The target is a hemerythrin domain-containing protein from Legionella, possibly a single domain of it.

Target sequence: MDIYDYLKKDHRKVSDLFKQFADAKTHERKKEIIDFLAQELLVHARSEQDTFYKLLESFNESKEEVLHGRKEHQDIEKQLKEVMNSMDSMADLEKKVQKLKEIVEHHVDEEESEIFDQAKDVLSEEDAYMIKEQMHDRKVQYYQNINI

Starting minibinder: RRRRRSRRRRRRRRRARRAQIKALLAKLWQLIQTASSADRAKYMSYYLILEHYYDDLEDDRDPIAASVAIYRELKKFLRDDLGIDWLDDDDDHQ

Predicted structure:
């Protein structure tokens, strides 16, 4: 598995959490799913920025698209704050989560097309494997408590 | 003790091990869905380590263990909380 398959797998996990939110029947279960989704989005974004994006920024070919991707990560984090501020109202929560989903889906679509295409132009298959290993290690580190 | 090995036996073991890990990943994912925030972070680290091991077996690579400390915690969790001990038996013995 290389970085491209690894990132797609993460994006599927996030997509499944949005589906679970939509299907959940109680406010309390929706709040549990949001807590998990927020953790997944933050760990994914930070580990990706520390590894894959940091590598791609070193190439003129991919630098501009990575800066755009980082901006979209900031937009996601901003919308997560809006979601977390709406946890006590089911109607507000559902509205804010729908907006979060749209922002995340737009980012995922651009990443899996534009950023991946430019990455493949500058990274070998071995580079794509090795940067995936680095991202994996960073994600485990984030979950094991270094920042939480 | 195992004194004989064949390439066919080794492939059957890898297939069986992949199936075991896949079932374990599914079970761990269910625990994650209902865990507290602190337990969820811990279980996600275990999930990622097992998923990486599964992916290496599926790619026909020798699994690369995480750091020794995290891997020991995972084995302890599997044994103590889920009653799973077969990862301890996967090592070569002389």
């Amino acid at each position: 598995m290389d970085i491209y398959d690894y990132l797609k797998k993460d994006h599927r996990k996030v997509s499944d959490l949005f589906k679970q939110f939509a299907d959940a029947k109680t406010h309390e279960r929706k709040k549990e799913i949001i807590d998990f989704l927020a953790q997944e989005l933050l760990v994914h974004a930070r580990s990706e920025q520390d590894t894959f994006y940091k590598l791609l920024e070193s190439f003129n070919e991919s630098k501009e698209e990575v800066l755009h991707g980082r901006k979209e990560h900031q937009d996601i984090e901003k919308q997560l704050k809006e979601v977390m501020n709406s946890m006590d109202s089911m109607a507000d929560l559902e509205k804010k989560v729908q907006k979060l989903k749209e922002i995340v889906e737009h980012h995922v679509d651009e990443e899996e097309s534009e950023i991946f295409d430019q990455a493949k132009d500058v990274l070998s298959e071995e580079d794509a494997y090795m940067i995936k290993e680095q991202m994996h290690d960073r994600k485990v580190q984030y979950y094991q408590n270094i920042n939480i | 003790r195992r004194r004989r090995r064949s390439r066919r036996r080794r492939r059957r073991r890898r297939r069986a091990r992949r199936a075991q890990i896949k079932a374990l990943l599914a079970k761990l994912w269910q625990l994650i869905q209902t865990a507290s925030s602190a337990d969820r972070a811990k279980y996600m680290s275990y999930y990622l380590i097992l998923e990486h091991y599964y992916d290496d077996l599926e790619d026909d690579r020798d699994p690369i263990a995480a750091s020794v400390a995290i891997y020991r915690e995972l084995k302890k969790f599997l044994r103590d909380d889920l009653g799973i001990d077969w990862l301890d038996d996967d090592d070569d013995h002389q």

Structures and binding effects are all computed rather than measured, with each design judged by how a model scores its interface.

## Design 1

P63V is inferior to the starting design by the score. The binder's loop residue P63 has no steady target contact, and the valine variant cannot be placed reliably. Proline may help by stiffening the loop.

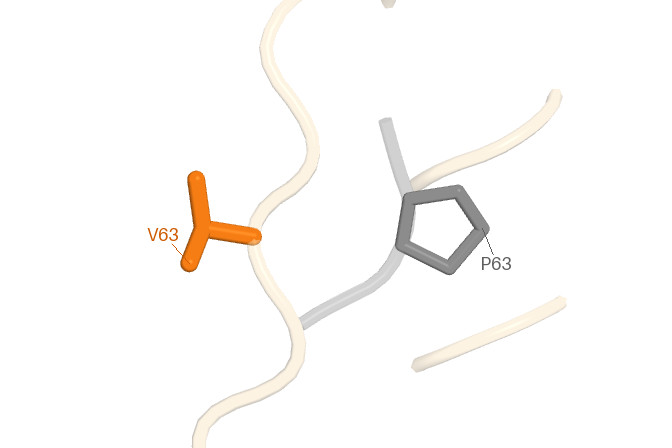
P63V overlaid on the earlier pose, with the old side chain gray and the new one orange; no target residue (otherwise blue) is near enough to draw. The close-ups each come from a single predicted structure, whose polar contacts are dashed; the text follows the consensus of the predictions, so the two can differ.

## Design 2

With I70L, predicted affinity falls. I70, on the binder's third helix, rests against target Q144, while the leucine variant has no dependable pose. Both side chains are hydrophobic and equal in size, so shape may matter here.

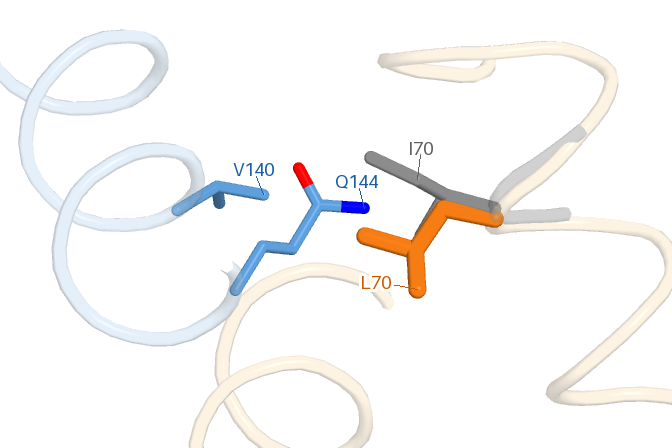
I70L with target V140 and Q144.

## Design 3

E51F is predicted to weaken binding greatly. E51, on the second helix, forms salt bridges with target K9 and K13. The variant's placement is uncertain, but phenylalanine cannot pair with either lysine, which probably explains the loss.

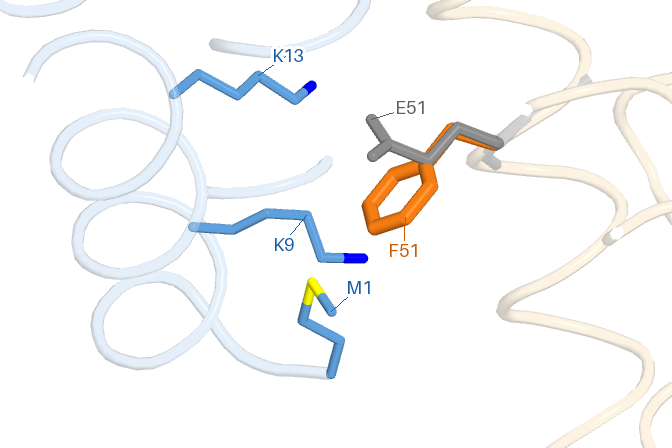
E51F overlaid on the earlier pose, with target M1, K9 and K13.

## Design 4

A41L, L48M, E51D and R61I together lower predicted affinity. In the baseline, A41 only grazes the target, L48 lies against target K139, V140 and Y143, E51 bridges the two lysines, and R61 hydrogen-bonds to target Y129. Aspartate keeps the charge with less reach, and isoleucine cannot make that hydrogen bond. No reliable pose emerges, and no single change can be blamed.

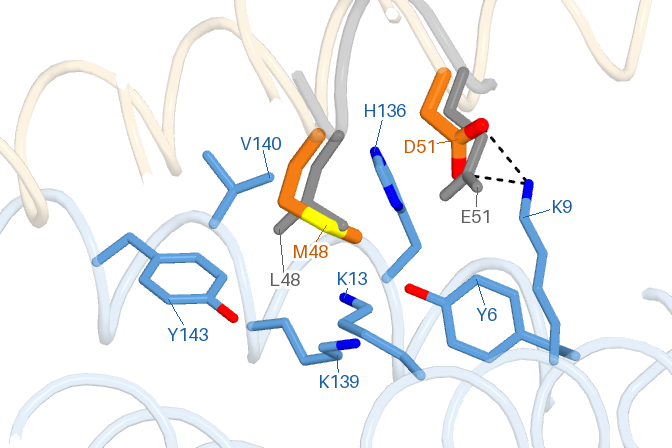
L48M and E51D with target residues including K9, K13, V140 and Y143.

## Design 5

R61S is far inferior by the score. The binder's loop arginine both lies against target Y129 and hydrogen-bonds to it. Serine is probably too short to do the same, although the variant's pose is too uncertain to confirm this.

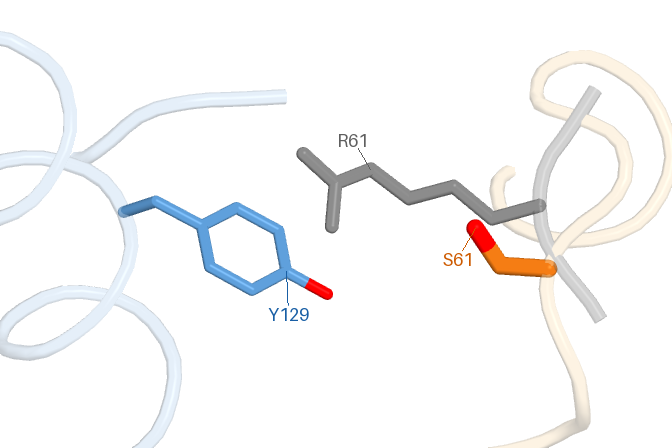
R61S with target Y129.

## Design 6

Predicted affinity rises with S37G, which becomes the baseline. Both serine and glycine only brush target Q39, so the contacts do not explain the gain. Glycine may suit the turn between the binder's first two helices.

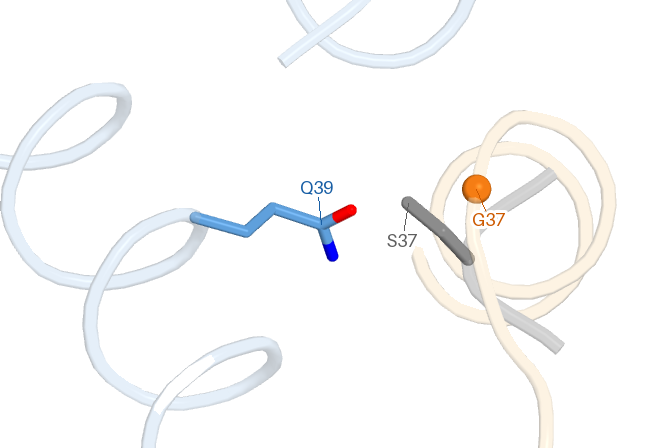
S37G with target Q39.

## Design 7

S6L, R9G, Q33I and I70Y are jointly predicted to strengthen binding, and all are carried forward. Binder positions 6 and 9 make no steady contact before or after, and position 33 keeps its backbone hydrogen bond to target R29.

Where I70 touched target Q144, Y70 lies against target V140 and D137 and hydrogen-bonds to the aspartate. Binder E73 also gains a hydrogen bond to Q144. Tyrosine's ring and hydroxyl suit this partly nonpolar, partly acidic patch, making it a plausible but unisolated source of the gain.

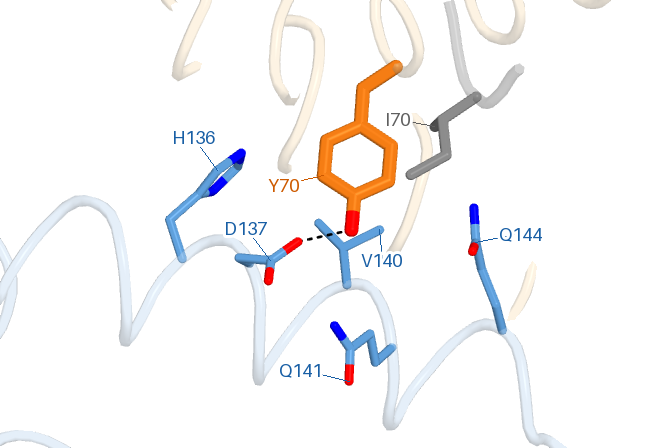
I70Y, with the old binder overlaid on the new pose, beside target residues including D137, V140 and Q144.

## Design 8

The combination of R40K, H52N and E73L sharply lowers predicted affinity. Binder K40 still touches target F36 but lacks arginine's salt bridge to target D35. N52 stays against target H136 while trading histidine's hydrogen bond with target E133 for one with K132. L73 loses the bond to target Q144. New contacts from binder W29, I33 and E51 apparently do not offset these polar losses.

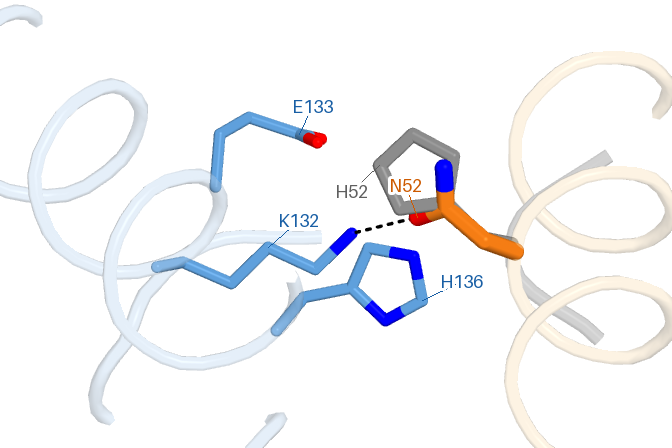
H52N with target K132, E133 and H136.

## Design 9

I64V is inferior to the baseline by the score. The binder's loop isoleucine touches target E133, whereas valine, one carbon smaller, makes no steady contact. Binder Y70 also leaves target D137, and A41 leaves target I146, while Y70 and S45 pick up target Q144. The larger side chain may help seat this side of the binder.

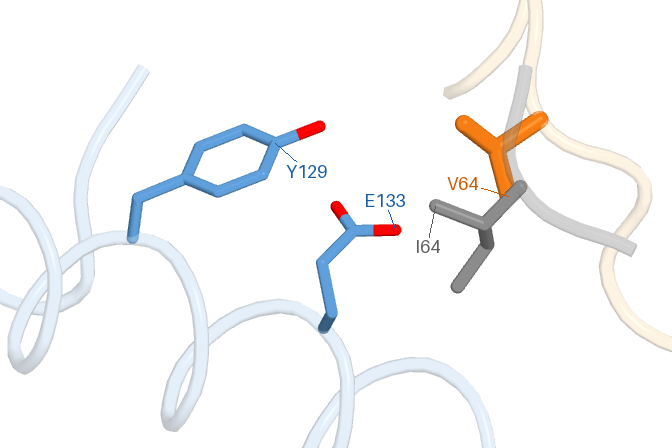
I64V with target Y129 and E133.

## Design 10

I32A, S45T and D62E make a design superior by the score, and it becomes the baseline. Binder A32 still contacts target F36. T45 adds target V140 to serine's light contacts with Y143 and Q144, and position 62 remains without a steady partner.

Elsewhere, binder W29 gains target L17 and E40, binder I33 settles against F36, and E73 loses its bond to Q144. The smaller alanine may let the first helix fit more closely, but the three changes are not separated.

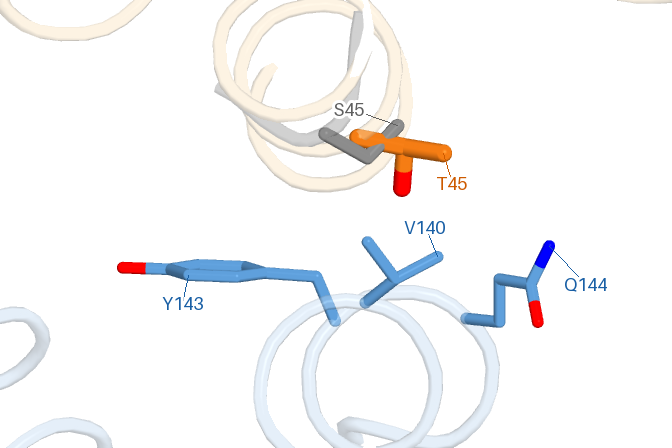
S45T with target V140, Y143 and Q144.

## Design 11

Predicted affinity falls steeply with R40Y, L48K, I49E and D55R, all on the second helix. In the baseline, R40 pairs with target D35, D55 pairs with target K9, and L48 and I49 cover target V140. The changes remove one pairing, reverse the binder's charge in the other, and put charged groups over a nonpolar patch. Any of these could contribute, and the variant has no trustworthy pose.

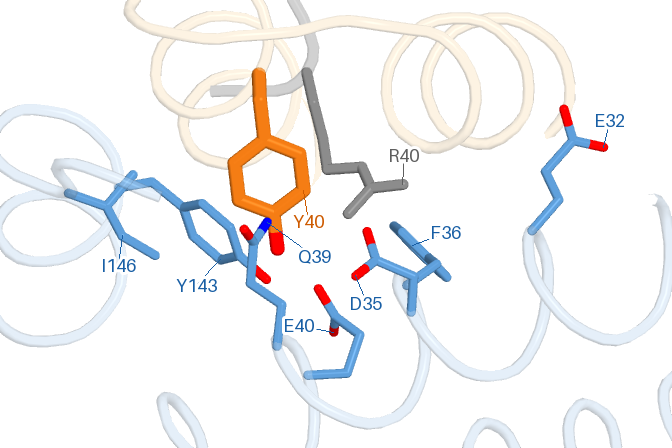
R40Y overlaid on the earlier pose, with target residues including D35 and F36.

## Design 12

W29L, R40A, E51S and Y70V are predicted to weaken binding substantially. Binder L29 keeps target K13 and F36 but misses L17 and E40, which tryptophan reached. A40 and V70 have no steady contacts, and S51 offers one hydrogen bond to target K9 in place of two salt bridges. Binder Y47 also loses target K13, and T34 loses target E32. Every replacement is smaller, so lost coverage and charge pairing are likely causes.

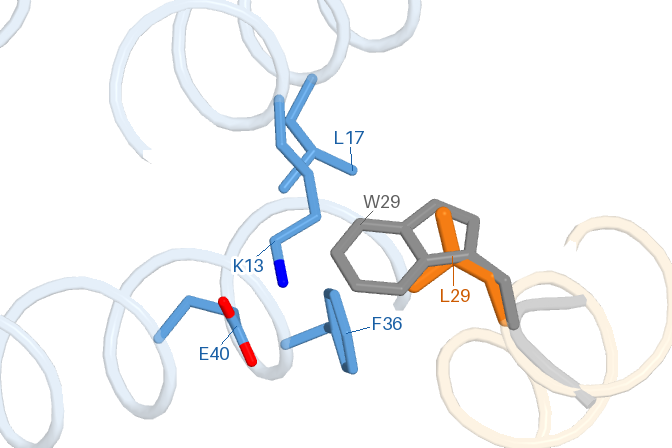
W29L with target K13, L17, F36 and E40.

## Design 13

By the score, I33E, H52N and D59N together are far inferior. Binder E33 retains target F36 and adds a salt bridge to target R29 and a hydrogen bond to Q20. N52 hydrogen-bonds to target K132 and E133 but no longer packs against the latter.

N59 gives up aspartate's hydrogen bond to the backbone of target M1. Binder D55 takes over that bond and loses its salt bridge to target K9. Weaker anchoring along the second helix may outweigh the new polar contacts.

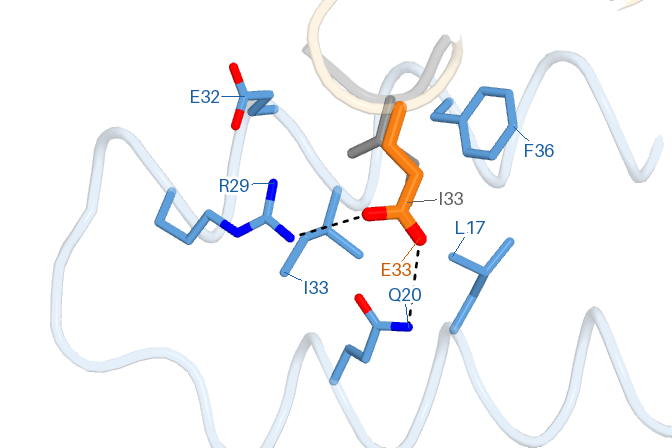
Binder I33E with target residues including Q20, R29 and F36.

## Design 14

A16R, K22E, I33Q and A69E leave predicted affinity about level, so the baseline stays. Binder positions 16, 22 and 69 have no steady contacts in either form. Q33 keeps target F36 and hydrogen-bonds to target R29, while binder D59 loses its packing against target M1. Position 33 seems to accept either isoleucine or glutamine.

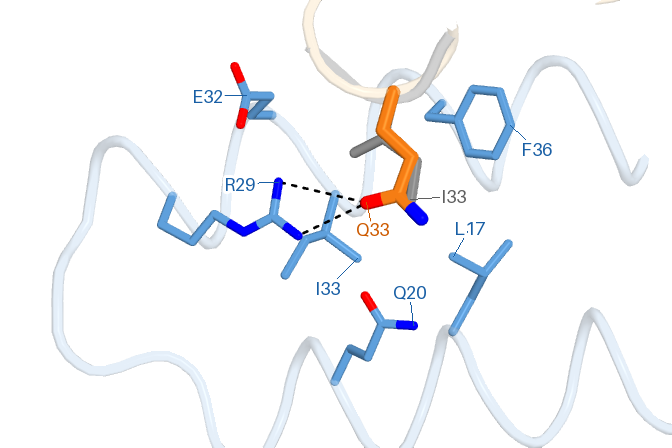
Binder I33Q with target residues including R29 and F36.

## Design 15

R4L, K22Q and W86L are essentially neutral by the score and are not kept. None of these binder positions steadily touches the target before or after, which fits the outcome. Binder D59 again loses its packing against target M1, apparently at little cost.

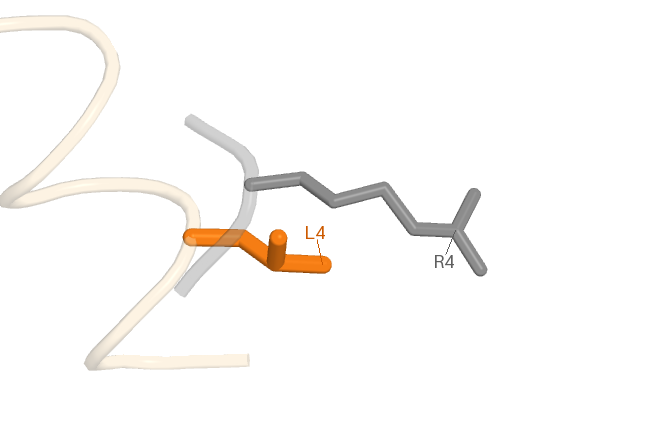
R4L, with no target residue near enough to draw.

## Design 16

With A41M, L48D and Y70F, predicted affinity falls. M41 makes fuller contact with target Q39 and Y143 than alanine did. D48 gains a salt bridge to target K139 and a hydrogen bond to H136 but loses leucine's contact with V140. F70 keeps V140 yet, lacking the hydroxyl, loses target D137. Binder W29, T34 and H52 also shed contacts. The new interactions do not appear to repay these losses, though no change is isolated.

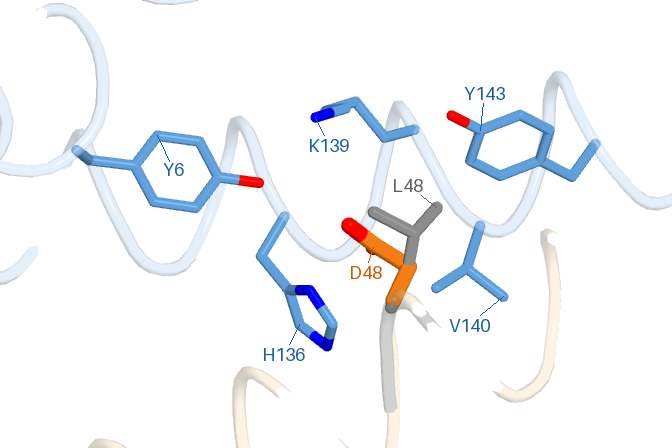
L48D with target residues including H136, K139, V140 and Y143.

## Final design

Design 10 is the best overall, far superior to the start by the score and with a confidently predicted interface. It carries S6L, R9G, I32A, Q33I, S37G, S45T, D62E and I70Y.

Final sequence: RRRRRLRRGRRRRRRARRAQIKALLAKLWQLAITASGADRAKYMTYYLILEHYYDDLEDDREPIAASVAYYRELKKFLRDDLGIDWLDDDDDHQ

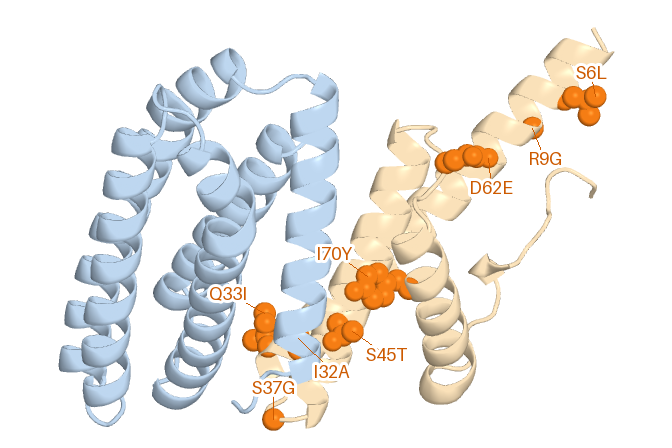
The final complex, with the target pale blue, the binder pale orange and side chains that differ from the start as orange spheres.

## What the target wants

The predictions favor nonpolar coverage of two target patches. Around target F36, binder W29 supplies a broad aromatic surface, supported by A32, I33 and M44. Around target V140 and Y143, the binder uses hydrophobic L48 and I49, plus Y70, whose hydroxyl reaches target D137.

They also favor matched polar partners around these patches: acidic E51 and D55 facing target K9 and K13, D59 at the backbone of target M1, R40 at target D35, and H52 at target E133. In the binder's loop, the favored residues are a long arginine at 61 for target Y129 and E126, proline at 63 and isoleucine at 64. Glycine is preferred at 37.

Single changes give the clearest warnings, against replacing E51 with an aromatic residue, shortening R61 or I64, removing P63, or using leucine at 70. Combined changes suggest also avoiding charge at 48 and 49, asparagine at 52, and smaller side chains at 29 and 40. Added salt bridges do not raise predicted affinity in the designs that also give up these existing contacts.